# Residue replacements in a minibinder against a Microvirus nonstructural protein

The target was a nonstructural protein from Microvirus sp.

Target sequence: MIYNVYVVYDKVAEEAGPPFTAVNDAVAQRMFAQMNIPLSLRSEYDLVRVAFYDSKDMLLSPDSPYCLTQKGKEDSDE

Starting binder sequence: SEEQAEITKIVIQIGRDIRDAARNGEISDDEAERLFERLKDYLLEEYPDNPSAKIAIREAMRRFRAARQ

Backbone model:
């Protein structure tokens, strides 16, 4: 199976936390929403997909990092 | 995007399947090289704006060639 690999990036500290896996972006966003980050501070963090992990051969493949929490222009339909 | 990620995962799976088929003797090493080149050409034509898929096929080809050494 191939998992997606994510980090939570702290924009104030300018550093990511430890990576974690999810089967897709929707599950990763649910996991991010369930984290113990106060709602007033959530804008200081980004969820970023950084790699793929193939569990059959235990190999990581890099992604072009993709931010899942960037708002605004991704909502093109009004 | 979610679609770009799913295409990239498919490329990773196909790359593994080609490598395994060559290891199992189901195809020759020359046939495996031709399949990798056809996959690369297909991705460049059909998904030119997916940088992760380009990385994935390049890594799959590198890993295949390294295993032959």

Every structure and outcome here was computed by a structure prediction model, and no binding was measured.

Step 1. The binder replacements A5E+T8V+I55R scored below the starting design. They added an acid and removed a hydroxyl in helix 1, and put a positive charge in helix 3. Neither design could be placed reliably on the target, so no contacts explained the loss.

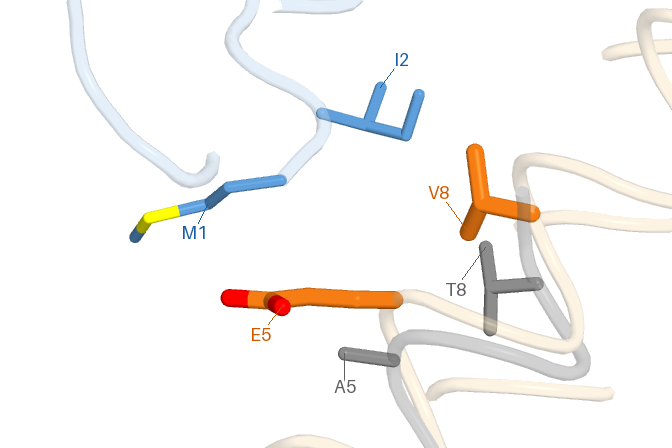
A5E+T8V near target M1 and I2, with the old binder overlaid on the new pose, old side chains in gray, new ones in orange and target residues in blue. Each close-up shows one of several predicted models, with close polar atoms joined by dashes; some don't hold up in repeat predictions, and the text doesn't count them.

Step 2. E59I ranked lower than the starting design. A charged side chain in the binder's helix 3 became a branched, hydrophobic one. Such a residue can favor binding when it is buried against a partner, but here the binder's position remained uncertain.

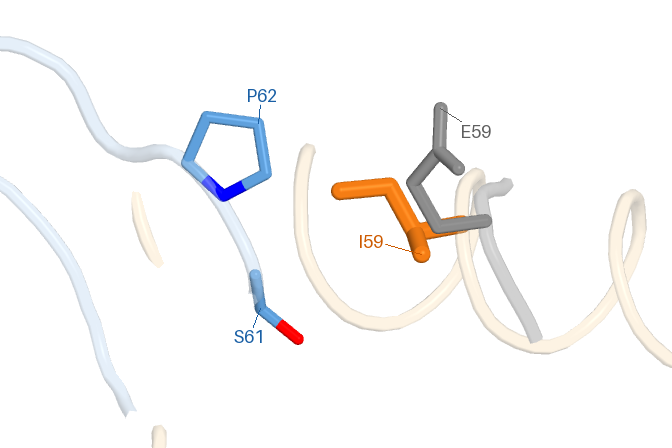
E59I with target S61 and P62.

Step 3. A5R+I55L+R63K gave a predicted loss against the start. It combined an added positive charge in helix 1 with two conservative replacements in helix 3. No dependable binding arrangement emerged, and the three effects could not be separated.

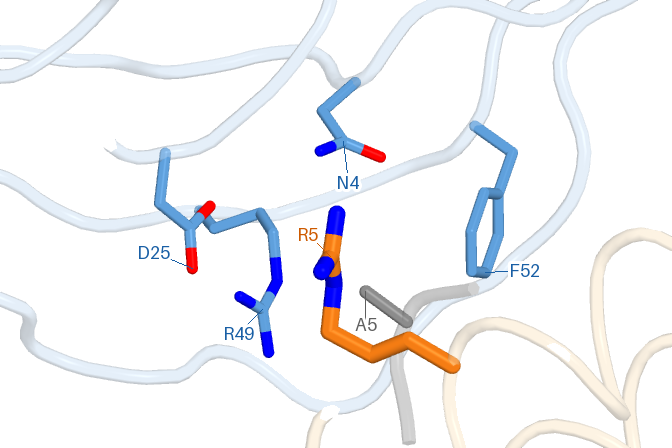
A5R with target N4, D25, R49 and F52.

Step 4. A5E+I55R was predicted to bind more weakly than the starting design. This repeated step 1 with the binder's T8 left intact, so the valine was not required for a loss. The model again offered no trustworthy contacts.

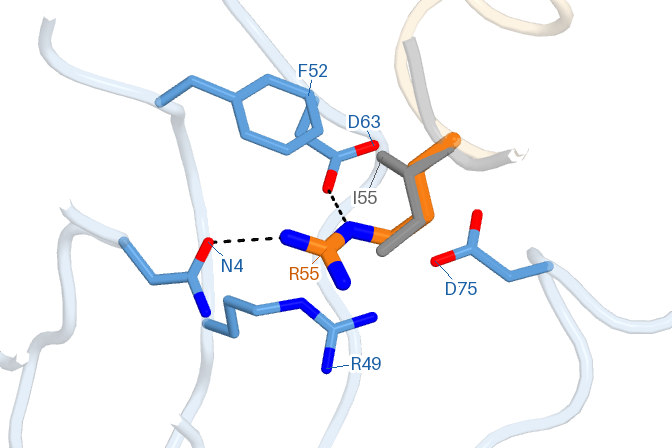
I55R with target N4, R49, F52, D63 and D75, the old binder overlaid on the new pose.

Step 5. On its own, A5E scored below the start. Exchanging a methyl group for a long acidic side chain did not settle the binder on the target, leaving the cause unclear. The starting sequence remained the best design so far.

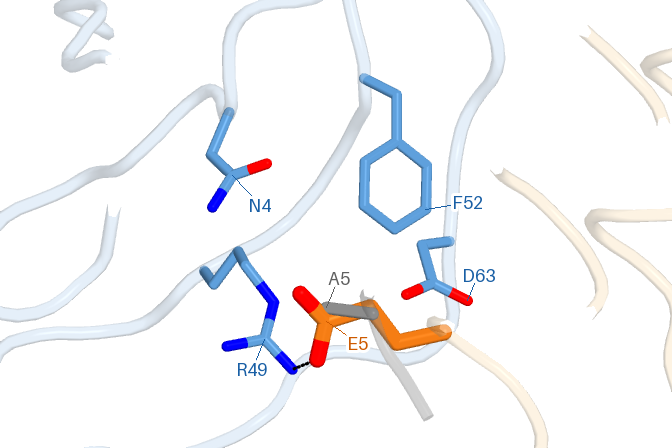
A5E with target N4, R49, F52 and D63.

Step 6. I55R+E59I ranked far higher than the start and became the best design so far. The binder now had a well-defined position. From helix 3, its R55 lay against target D63, formed a salt bridge with it and hydrogen-bonded to target S64, while its I59 rested on target P62. A positive side chain thus met an acid, and a hydrophobic one met a proline ring. E59I had lost alone and I55R had lost in other combinations, which suggested that the two worked together, although I55R was not tested alone.

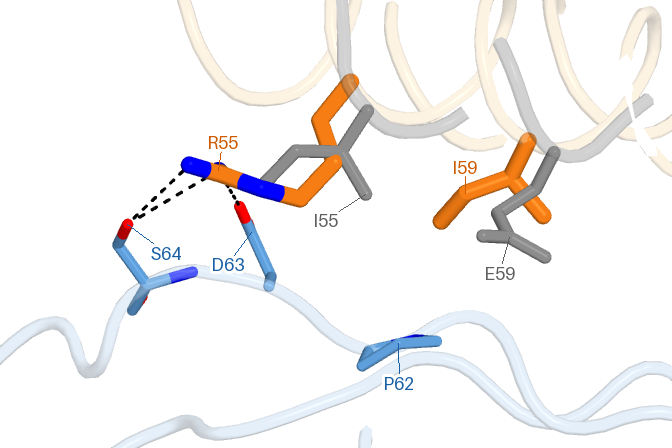
I55R+E59I with target P62, D63 and S64.

Step 7. Adding S1D+K9R brought a large predicted loss, and the binder's placement became uncertain. Binder S1 had made a backbone hydrogen bond to target Y66. Binder K9 had lain against target I2 and F52 while hydrogen-bonding to target N4 and the backbone of V23. Lysine suits such a site, having a hydrocarbon stem and a compact polar tip. Arginine's broader tip may have fitted poorly, but S1D could also have contributed.

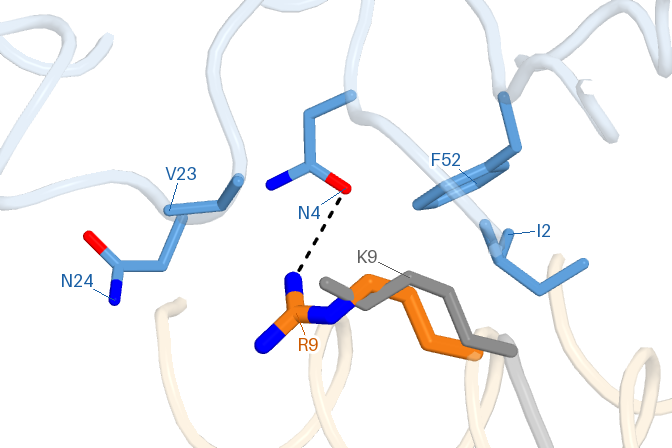
K9R with target I2, N4, V23, N24 and F52.

Step 8. A5E, now on the I55R+E59I background, ranked lower than the best design so far. Binder A5 had packed against target F52. The glutamate instead touched target N24 and hydrogen-bonded to target N4 and the backbone of D25. It also brought its negative charge near D25, although binder E2 no longer sat close to that acid. The new bonds apparently did not repay the lost packing and the repulsion.

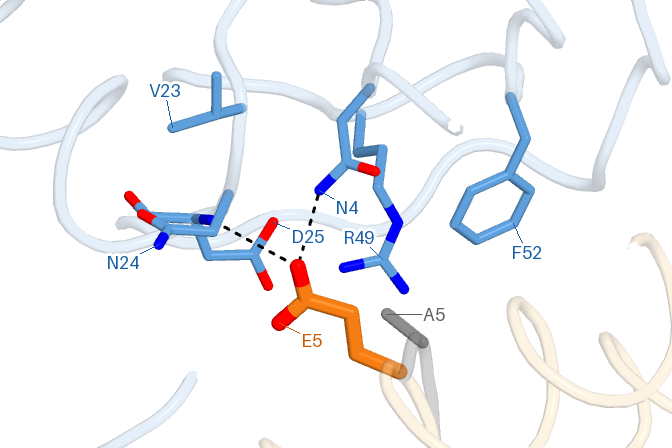
A5E with target N4, N24, D25 and F52.

Step 9. S1N+E3Y+S52H scored far below the best design so far, leaving no reliable interface. In the binder, S1 had made its backbone bond to target Y66, E3 had lacked a steady partner, and S52 had hydrogen-bonded to target D63. A bulky histidine may have disrupted the bond made by the small serine, but no replacement was isolated.

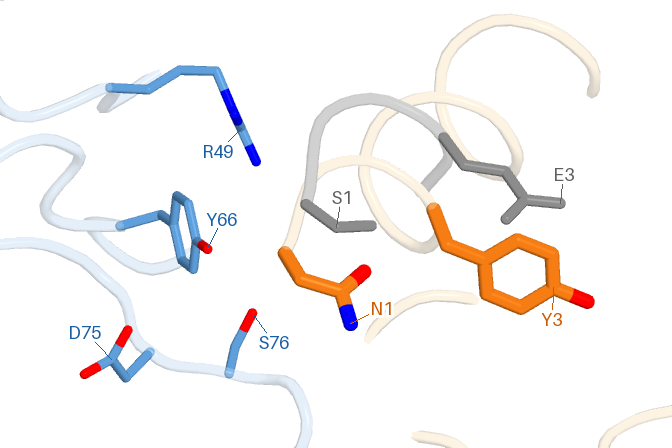
S1N+E3Y with target R49, Y66, D75 and S76.

Step 10. With A5M+R16Y+S52H, the design was predicted to bind far more weakly, and it no longer docked convincingly. Binder R16 had stretched along target D54, K56 and D57, forming a salt bridge with D54 despite the nearby positive K56. Neutral tyrosine could not supply that bridge. However, the binder's A5 contact with target F52 and its S52 bond to target D63 were also at stake, so the cause may have been shared.

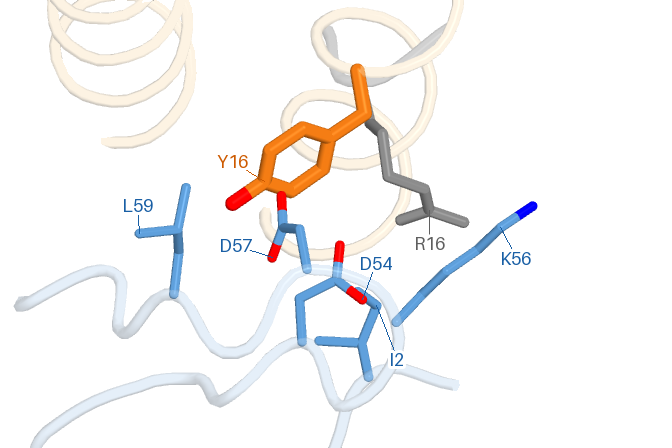
R16Y with target D54, K56 and D57, the variant overlaid on the earlier design's pose.

Step 11. A5E+Y47H+I57L scored above the best design so far, and all three replacements were carried forward. Binder E5 traded alanine's contact with target F52 for hydrogen bonds to target N4 and the D25 backbone, and lay against N24 and D25, still close to the latter's charge. The binder shifted: its I59 gained contact with target S61, its S1 lost the bond to target Y66, and its E2 was no longer near target D25. Binder positions 47 and 57 had no steady target contact before or after. Since A5E alone had lost in step 8, one or both of them probably helped indirectly, perhaps by adjusting how the helices sat.

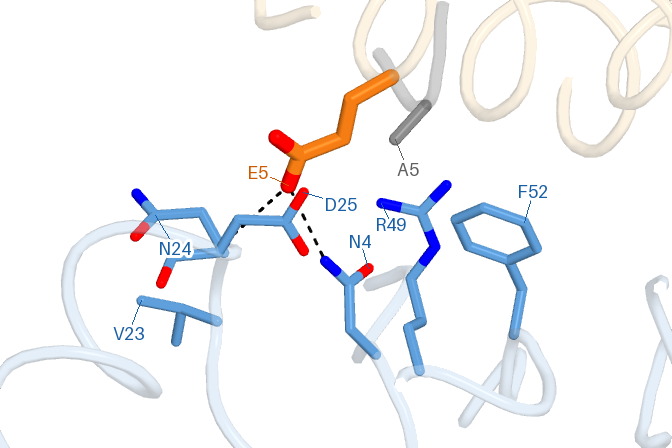
A5E with target N4, N24, D25 and F52.

Step 12. K9R+R16Q+R55K ranked far lower than the new best design so far, and the model could not settle on a complex. All three binder positions had been engaged: K9 with target I2, N4, V23 and F52, R16 with the target's D54, K56 and D57, and R55 with target D63 and the backbone of P62. Glutamine removed a charge, while the other two replacements kept their charge but altered reach and hydrogen-bonding geometry. Any of these could have mattered.

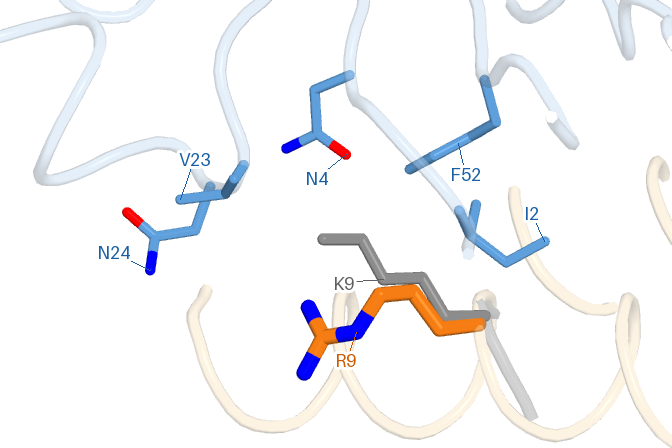
K9R with target I2, N4, V23 and F52, the variant overlaid on the earlier design's pose.

Step 13. E5I+R16F produced a large predicted loss, with no dependable placement. Isoleucine could not make the side-chain hydrogen bonds of binder E5, and phenylalanine could not replace the salt bridge from binder R16 to target D54. Hydrophobic groups were plausibly poor partners for these polar patches, though the share of each was unknown.

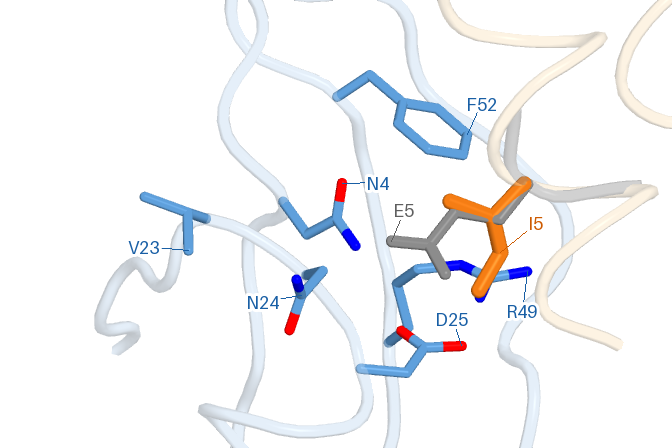
E5I with target N4, N24, D25 and F52, the variant overlaid on the earlier design's pose.

Step 14. Q13E was predicted to bind more tightly and joined the best design so far. This helix 1 residue packed against target I2 both before and after, so the contacts did not explain the gain. Glutamate kept roughly the shape of glutamine while adding a negative charge, making a broader electrostatic effect one possibility.

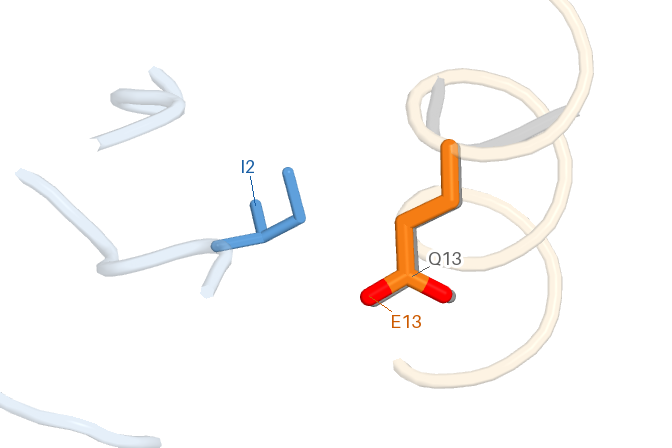
Q13E with target I2.

Step 15. I12T scored far below the design carrying Q13E, and the binder lost its defined position. Its I12 had nestled against target I2 and F52, a hydrophobic patch. Threonine is branched like isoleucine, but it is smaller and carries a hydroxyl. It probably covered the patch less well and placed a polar group against nonpolar side chains.

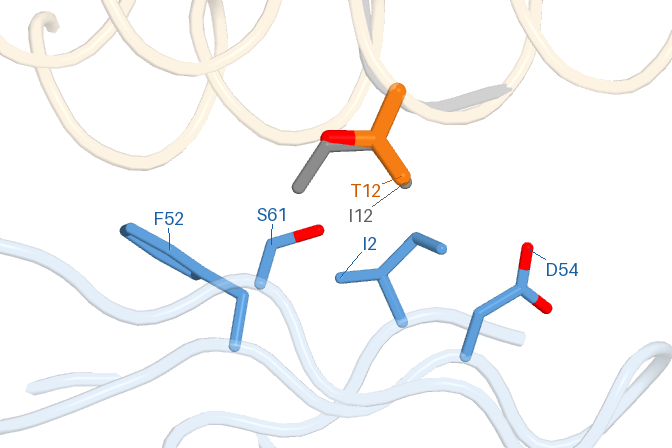
I12T with target I2, F52, D54 and S61, the variant overlaid on the earlier design's pose.

Step 16. R63A caused a large predicted loss and left the interface unresolved. From helix 3, binder R63 had leaned on target L59 and hydrogen-bonded to the target's S61 and the backbone of L60. Alanine had neither the reach nor the side-chain donors to do this. As the only change, it suggested that the arginine anchored the binder to this target strand.

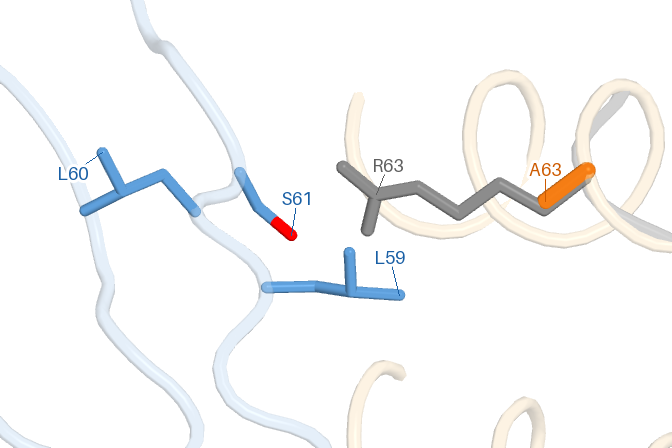
R63A with target L59, L60 and S61, the variant overlaid on the earlier design's pose.

Step 17. D49R+R63L ranked far lower than the best design so far, again without a credible complex. Binder D49, in a loop, had made no lasting target contact. Leucine offered hydrophobic bulk for target L59 but could not reproduce arginine's hydrogen bonds to target L60 and S61. Together with step 16, this pointed to those bonds, although the charge reversal in the loop may also have hurt.

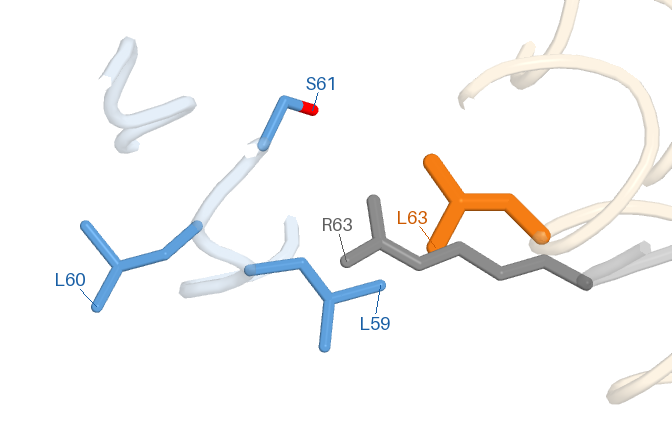
R63L with target L59, L60 and S61, the variant overlaid on the earlier design's pose.

Step 18. I59M was predicted to bind more weakly than the best design so far. Binder I59 had sat against target S61 and P62, whereas methionine only grazed P62. Both side chains are hydrophobic, so shape was the likely difference, with branched isoleucine fitting this surface more closely than the longer, flexible methionine.

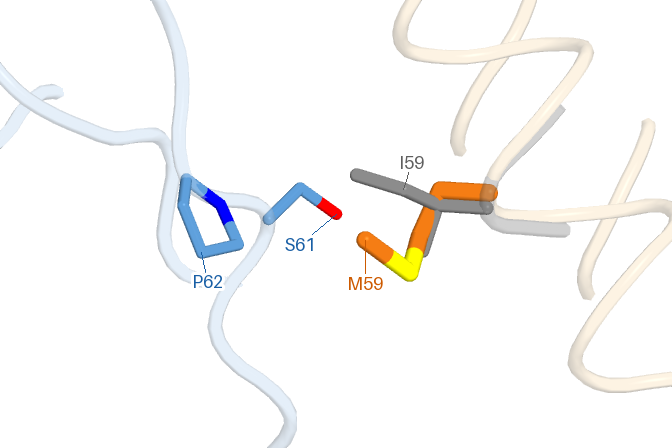
I59M with target S61 and P62.

Step 19. E5D scored below the best design so far. Shortening this binder side chain by one carbon removed its hydrogen bonds to target N4 and the D25 backbone, along with its packing against N24 and D25. Aspartate gained a salt bridge with target R49 but stayed near the negative D25. In this background, the bridge seemed worth less than the contacts glutamate could reach.

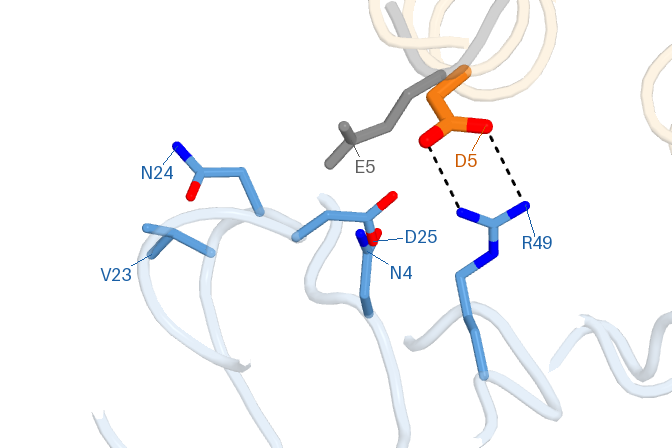
E5D with target N4, N24, D25 and R49.

The best design overall came from step 14. It carried A5E+Q13E+Y47H+I55R+I57L+E59I, ranked far higher than the start and had a confidently predicted interface.

Final binder sequence: SEEQEEITKIVIEIGRDIRDAARNGEISDDEAERLFERLKDYLLEEHPDNPSAKRALRIAMRRFRAARQ

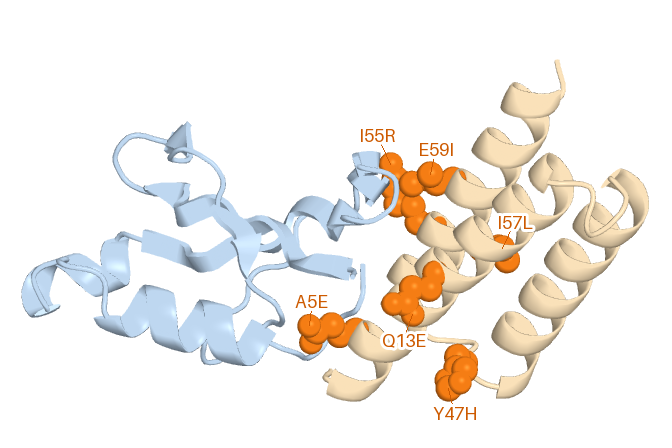
The whole final complex, with the target in pale blue, the binder in pale orange and side chains that differ from the start as orange spheres.

On the binder's helix 1, the predictions favored covering target I2 and F52, with polar contacts on either side. Hydrophobic I12 had the clearest support, and binder T8, K9 and E13 shared that patch, with glutamate preferred to glutamine at 13. Binder K9 also supplied hydrogen bonds, while R16 and R19 paired with the target's acidic D54 and D57, respectively. The case for keeping K9 and R16 came from combined replacements, and R19 was never varied. Glutamate at binder position 5 was preferred to aspartate, but replaced alanine with a gain only alongside Y47H+I57L.

On helix 3, the predictions favored arginine at 55 beside target D63, together with branched, hydrophobic isoleucine at 59 against target S61 and P62. They also favored arginine at 63, a long hydrogen-bond donor for the target strand from L59 to S61. The binder's small S52 bonded to target D63, and both combinations that put histidine there ranked far lower. The clearest things to avoid were a smaller polar residue at binder position 12 and loss of the arginine at 63, followed by methionine at 59 and combinations that replaced K9 or removed the positive charge at 16.